# Reshaping a nanobody against a Gimesia Imm32 family immunity protein

An exposed strand asks a binder to align its backbone for hydrogen bonding while also fitting the side chains around it. On this Imm32 family immunity protein from Gimesia, those side chains posed a mixed problem: leucines and phenylalanines that favor burial lay close to histidines and acidic residues that prefer polar partners or water. All structures and outcomes here were computed, and no binding was measured.

Target sequence: MRVAYDGDNDEPKVQISGELEEYRDLGETLKVLGNSCDVEGFGEGDEFYPEVLRGLRLELTTTNSDTLLTIAICKQWLCLSGSTQAFVKLGQSLLNFFDEDVTNNAHLHLDYFEGNELLAPTTCHLILECA

Starting nanobody: QVQLAESGGGLVQAGGSLRLSCAASGRTSSLQNMGWFRQAPGKERDFVAGIYPRLGLTYYADSVKGRFTITRDNYKNTLYLQMDSLKPEDTAVYYCKGSSTGRPFSDRGSVWGQGTLVTVSS

Predicted starting complex, target first:
């Protein structure tokens, strides 16, 4: 996967670009996440996402809570932090979206809105692109 | 049993805007995701945009990214599609789709509305 952002530190726009199998592997990992872990990134920046991050850092903050998922850029990592339940919800959504029938033209956005059941308030805008 | 009813279609000039609505009724708690598809004359039905309304996850086709915005009104069980910078190529019948499986591109567990016509003139 390539993980990169637009260089805006106030309202970062982050893109993950990866293959179907990589998103499915991530989805399965998230559903059974027992410890914090890193998923190392690969690739180069482009005109719209010039700032390459080291990858995706999964931080399990609690195993017995409804703590929502926090998205932030921390020391060159895209950090996802939250409860086991939040990671399971994201993991299942990745497996449902990135199935055999996914179109190459579709992008998944993680956008905060008040009252949602997954995301904590964040200034990061995250897009998942299937290559 | 879920029913979907689209509205807001019409005739608009290129560069214009429209807002489509999809009202959901019945057992709406069974829906995992909702979205919009469109079918131009003589073409197959294409994906446009969708949402996982409880999770705040949205998804878009490349052809509409940056021009179309999907939102939901939680109080009215209504899905909206704001269409800006419309092009003649956006001319189609727009269908609302709901899914009980959370799989946007599968017909399994899906329900469709009757469609609303959008015509974009040059």
């Amino acid at each position: 996967m390539r993980v990169a952002y637009d260089g805006d530190n106030d309202e970062p726009k982050v893109q993950i670009s990866g293959e179907l199998e990589e998103y499915r592997d991530l989805g399965e990992t998230l559903k059974v996440l027992g410890n914090s872990c890193d998923v190392e990134g690969f690739g180069e920046g482009d005109e719209f996402y010039p700032e390459v991050l080291r990858g995706l850092r999964l931080e399990l903050t609690t195993t017995n809570s409804d703590t929502l998922l926090t998205i932030a850029i921390c020391k060159q990592w895209l950090c996802l932090s939250g409860s086991t339940q939040a990671f399971v919800k994201l993991g299942q959504s990745l497996l449902n979206f990135f199935d055999e029938d996914v179109t190459n033209n579709a992008h998944l956005h993680l956008d905060y809105f008040e009252g949602n059941e997954l995301l904590a308030p964040t200034t990061c805008h995250l897009i998942l692109e299937c290559a | 049993q879920v029913q979907l009813a689209e509205s807001g279609g019409g005739l608009v000039q290129a560069g214009g805007s429209l807002r489509l609505s999809c009202a959901a009724s019945g057992r709406t708690s069974s829906l995992q995701n909702m979205g919009w598809f469109r079918q131009a004359p003589g073409k197959e039905r294409d994906f446009v945009a969708g949402i996982y309304p409880r999770l705040g996850l949205t998804y878009y086709a490349d052809s509409v990214k940056g021009r179309f915005t999907i939102t939901r009104d939680n109080y009215k069980n209504t899905l909206y599609l704001q269409m800006d910078s419309l092009k003649p190529e956006d001319t189609a019948v727009y269908y609302c789709k709901g899914s009980s499986t959370g799989r946007p591109f599968s017909d399994r567990g899906s329900v469709w509305g009757q469609g609303t016509l959008v015509t974009v003139s040059s």

Numbering is sequential along each chain, without an antibody scheme. In the starting model, the binder's CDR2 and adjoining framework paired with the backbone of target Asn105, His107, His109 and Asp111, while CDR3 rested against target Asn96 and Phe97. Each variant was built on the best design so far, called the current lead.

## Y52D, R103P and P104L

The Y52D, R103P, P104L variant was predicted to bind far less strongly than the starting design. Binder Arg103 and Pro104 had packed against target Asn96 and Phe97, respectively. Pro103 only grazed Asn96, Leu104 found no steady partner, and Asp52 kept just a faint contact with target Ser93. A looser CDR3 may have contributed.

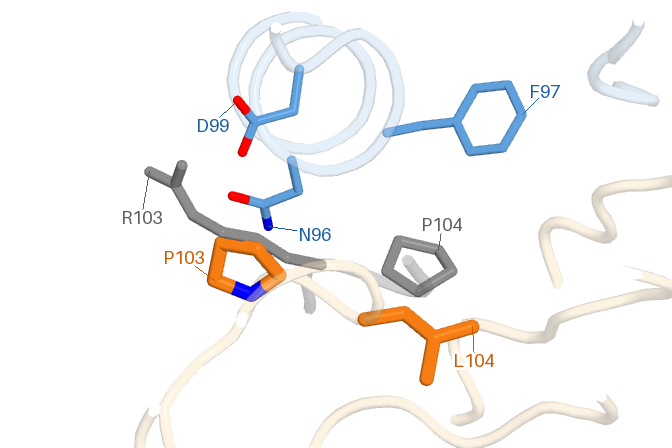
R103P and P104L, with old side chains in gray, new ones in orange, and target Asn96, Phe97 and Asp99 in blue. In every panel, a dashed line is a polar contact in that particular model; a bond that most other predictions lack is treated as absent in the text.

## Y59Q, P104I and F105M

The Y59Q, P104I, F105M variant looked like a much worse binder in the model, which could not place it reliably. All three original residues had packed against target Phe97, so stripping their rings from around it plausibly removed useful nonpolar contact.

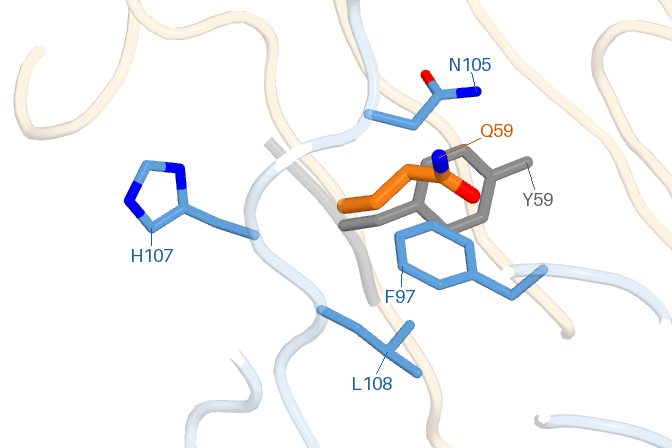
Y59Q beside target Phe97, Asn105, His107 and Leu108.

## T58E, G102E and R103P

With T58E, G102E and R103P, the predicted interaction was greatly weakened, and its geometry became uncertain. Binder Thr58 had hydrogen-bonded to target Asp111. A glutamate there might repel that aspartate, although the CDR3 substitutions near target Asn96 could equally have been responsible.

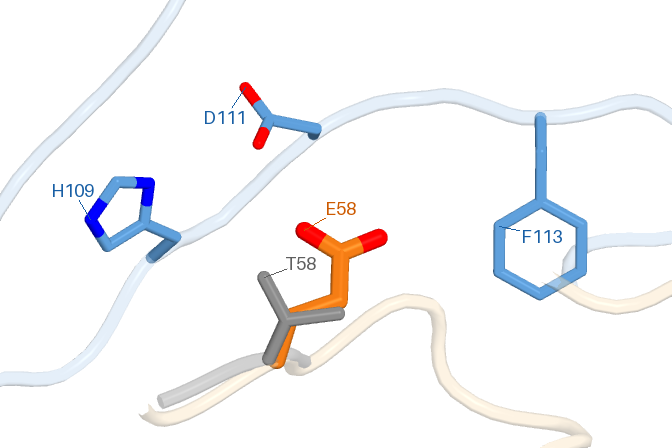
T58E with target His109, Asp111 and Phe113.

## G56L, R103Y and P104I

Combining G56L, R103Y and P104I was very harmful to predicted binding, and no dependable complex emerged. Binder Gly56 had made a backbone hydrogen bond with target Asp111. Glycine permits conformations that leucine resists, offering one possible explanation; replacing binder Pro104, which lay against target Phe97, offered another.

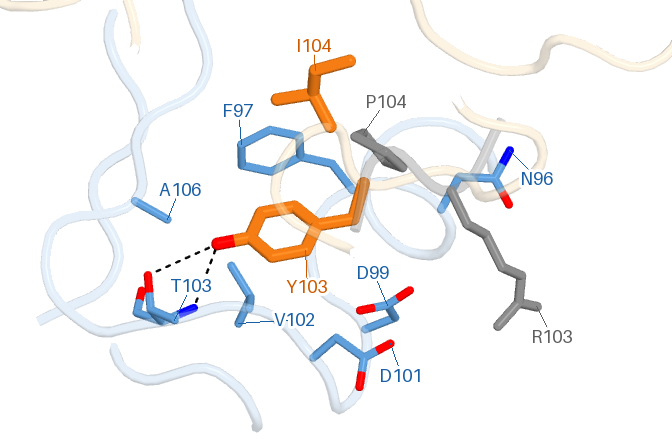
R103Y and P104I near target Asn96, Phe97, Asp101 and Val102.

## S29F and P53V

The S29F, P53V variant was expected to bind more strongly than the starting design and became the current lead. Binder position 29 had no steady target contact before or after, and position 53 still only brushed target Phe113, so their contacts did not explain the gain. Elsewhere, binder Lys65 gained a salt bridge to target Glu129, Tyr60 a hydrogen bond to target His107, and Leu55 packing against target Glu117, suggesting an indirect adjustment.

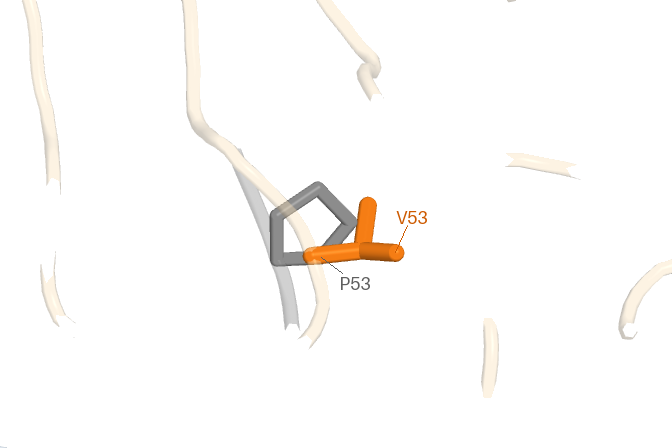
P53V, with no target residue near enough to be drawn.

## L57I, G102D and F105M

When L57I, G102D and F105M were introduced, predicted affinity fell below that of the current lead. Binder Ile57 traded target Leu90 and Leu110 for Leu108, and Asp102 gained hydrogen bonds to target Asn96. Binder Phe105 had covered target Phe97, Asp101 and Val102, whereas methionine scarcely reached Phe97. Lost packing may have outweighed the new polar contacts.

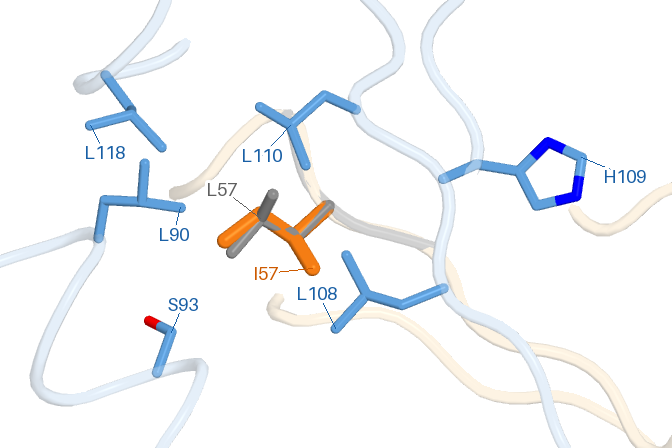
L57I among target Leu90, Leu108, Leu110 and Leu118.

## I51T, L57F and Y59L

The I51T, L57F, Y59L variant seemed, by prediction, to bind far less strongly than the current lead. Binder Leu57 had nestled among target Leu90, Leu110 and Leu118, where a rigid phenyl ring might fit poorly. Without a trustworthy structure, however, the cause remained open.

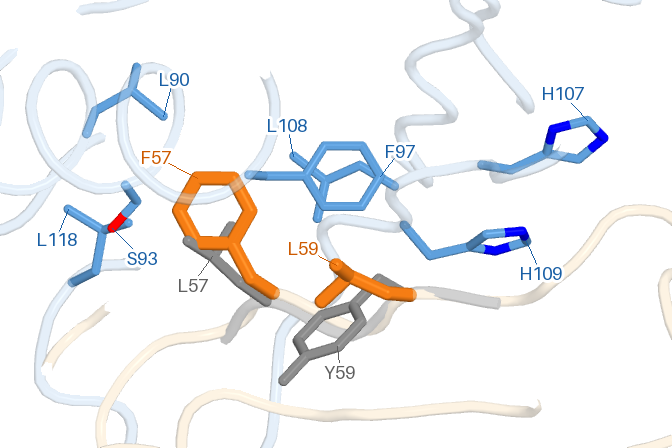
L57F and Y59L with target Leu90, Phe97, Leu108 and Leu118.

## R54Q, L55F and Y59F

The R54Q, L55F, Y59F variant looked like a far poorer binder in the model and had no well-defined placement. Glutamine removed the charge behind binder Arg54's salt bridge to target Glu117, Phe55 added bulk where leucine had met target Glu117 and Leu118, and binder position 59 lost its hydroxyl. These effects could not be separated.

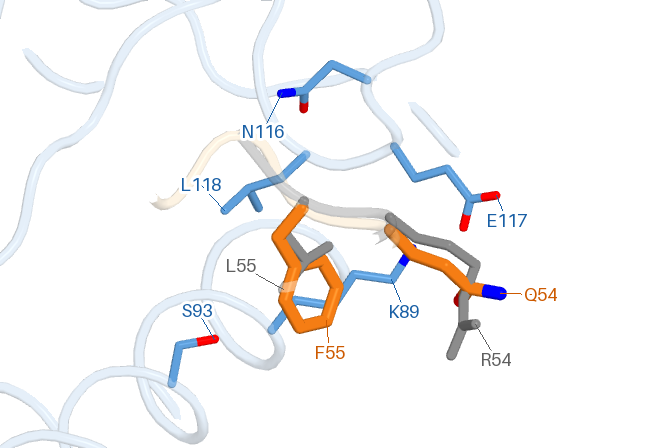
L55F and R54Q near target Lys89, Glu117 and Leu118.

## R54D, T58Y and S110A

With R54D, T58Y and S110A, the computed interaction was strengthened, and all three were carried forward. Binder Tyr58 kept the backbone bond to target His109 and packed against target Asp111 and Phe113, replacing threonine's hydrogen bond to Asp111. Binder Tyr52 also gained a hydrogen bond to the backbone of target Phe97.

These gains may have offset an apparent cost: binder Asp54 retained the backbone bond to target Glu117 but replaced the salt bridge with neighboring negative charges. Binder position 110 remained without steady contact.

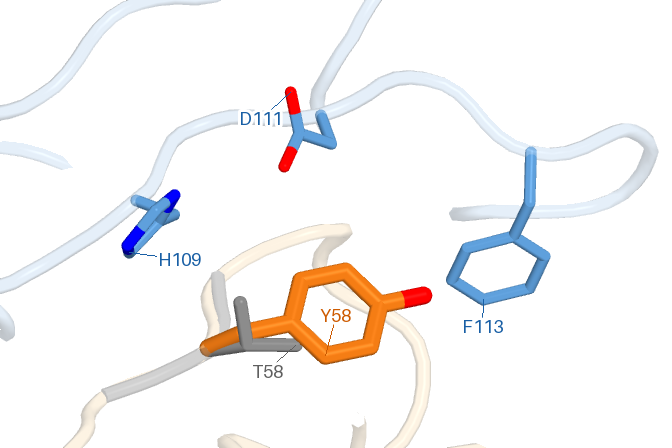
T58Y beside target His109, Asp111 and Phe113.

## G56S, L57G and Y59Q

Together, G56S, L57G and Y59Q severely harmed predicted binding and left the arrangement unresolved. Binder position 57 lost the side chain that had met target Leu110 and Leu118, while position 59 exchanged a ring for a polar amide. Both changes probably reduced nonpolar burial.

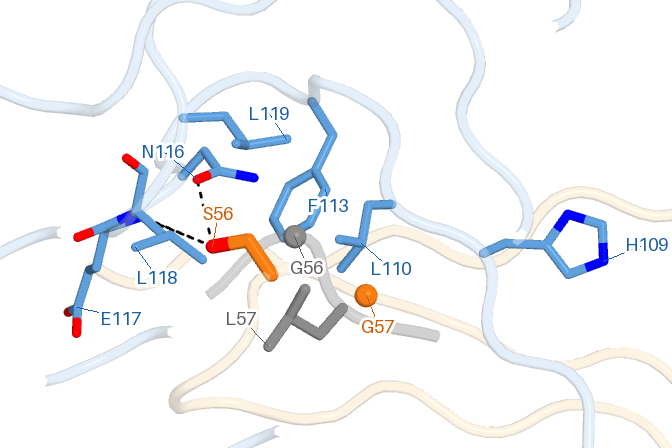
G56S and L57G near target Leu110, Phe113 and Leu118.

## L57I, Y59L and R103Y

The L57I, Y59L, R103Y variant was expected to bind more strongly than the current lead and replaced it. Binder Ile57 reached target Leu108 while keeping Leu110 and Leu118. Leu59 preserved packing against target Phe97 and Leu108, and Tyr103 against target Asn96, although binder Tyr58 lost its packing against target Phe113.

A closer fit among aliphatic side chains may have helped. Each substitution had already appeared in a losing combination, showing why a group's result cannot be assigned to every member.

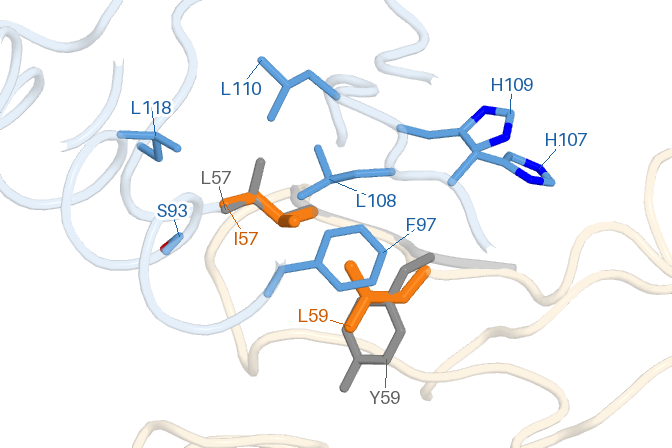
L57I and Y59L with target Phe97, Leu108, Leu110 and Leu118.

## Y58I and Y103L

After Y58I and Y103L, predicted affinity dropped sharply. Binder Ile58 retained the backbone bond to target His109 but no longer packed against Asp111, while Leu103 still met target Asn96. Binder Asp62 also lost a hydrogen bond to the backbone of target Ala106. One or both tyrosines probably supplied a fit that the smaller residues could not.

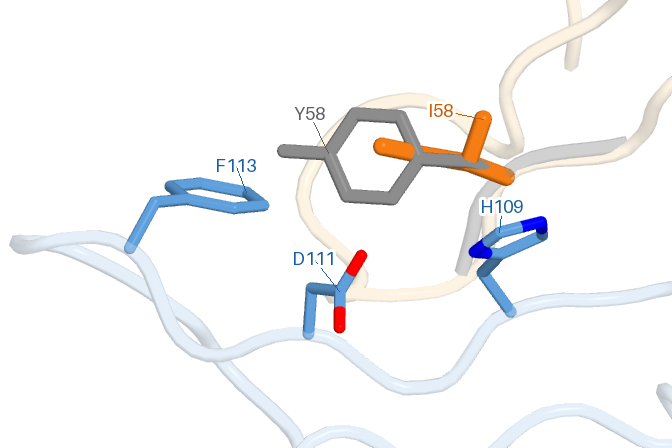
Y58I with target His109, Asp111 and Phe113.

## Y52W, Y58T and L59Y

The Y52W, Y58T, L59Y variant was predicted to bind less strongly than the current lead. Binder Trp52 still packed against target Ser93 but lacked tyrosine's hydrogen bonds to the backbone of Ser93 and Phe97. The reversions at binder positions 58 and 59 gave up packing against target Asp111 and Leu108, respectively. Any of these losses could have mattered.

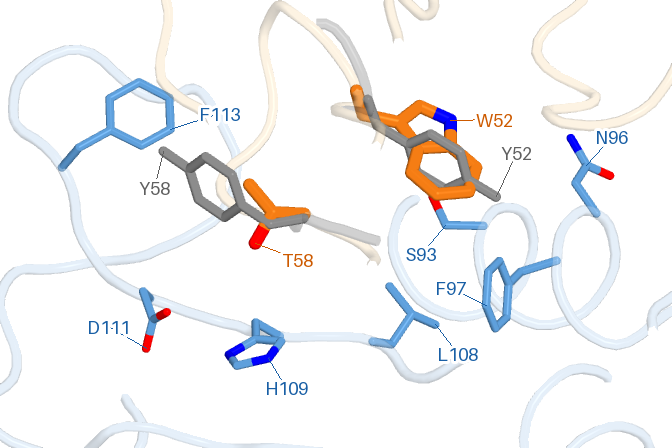
Y58T and Y52W near target Ser93, Phe97, His109 and Asp111.

## Y52A and L59N

The Y52A, L59N variant looked like a much weaker binder in the model, with no credible docking arrangement. Alanine could not reproduce binder Tyr52's hydrogen bonds, and asparagine was presumably a poor match for target Phe97 and Leu108.

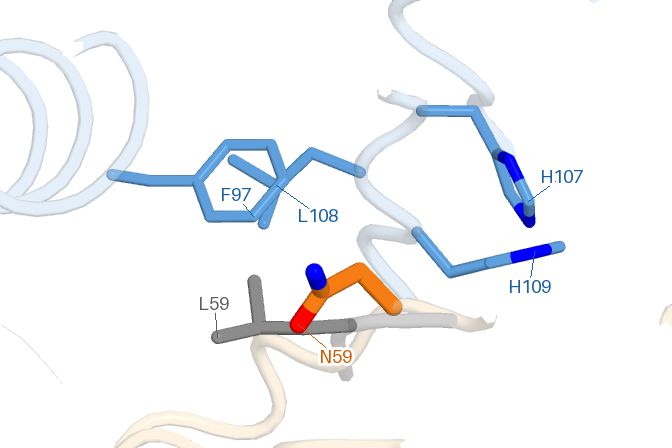
L59N beside target Phe97, His107, Leu108 and His109.

## G56T, Y58K and F105W

With G56T, Y58K and F105W, the modelled interaction was greatly weakened, and its contacts could not be assigned reliably. Threonine may have strained the binder's backbone at position 56, lysine removed the ring beside target Asp111, and tryptophan may have crowded target Phe97 and Val102. The current lead was retained.

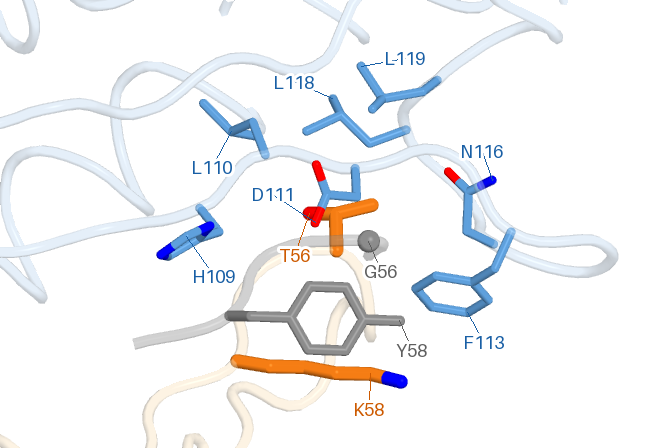
G56T and Y58K near target His109, Asp111, Phe113 and Leu118.

## What this target wants from a binder

The best design carried S29F, P53V, R54D, L57I, T58Y, Y59L, R103Y and S110A. It was predicted to bind far better than the starting nanobody, with a confidently modelled interface.

Final sequence: QVQLAESGGGLVQAGGSLRLSCAASGRTFSLQNMGWFRQAPGKERDFVAGIYVDLGIYLYADSVKGRFTITRDNYKNTLYLQMDSLKPEDTAVYYCKGSSTGYPFSDRGAVWGQGTLVTVSS

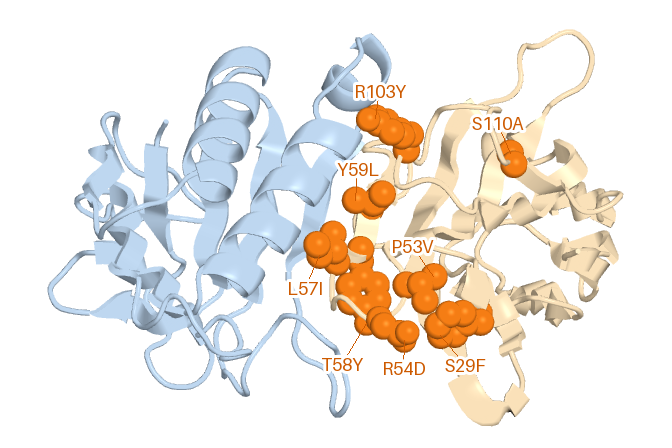
The final complex, with the target in pale blue, the binder in pale orange, and side chains that differ from the start as orange spheres.

The predictions favored a binder that kept backbone pairing through Gly56, Tyr58, Tyr60 and Asp62, supported by Lys65's salt bridge to target Glu129. They favored aliphatic side chains at binder positions 55, 57 and 59 against the target's leucines and Phe97, a tyrosine at 58 over target Asp111, and a hydrogen-bonding tyrosine at 52. In CDR3, the preferred combination placed Tyr103 and Pro104 against target Asn96, and Phe105 against target Phe97, Val102 and Thr103.

The predictions disfavored every variant that replaced binder Tyr52, Gly56, Pro104 or Phe105, put an amide side chain at 59, or put proline at 103. Because all substitutions came in groups, these are provisional things to avoid, and none was shown to be harmful alone.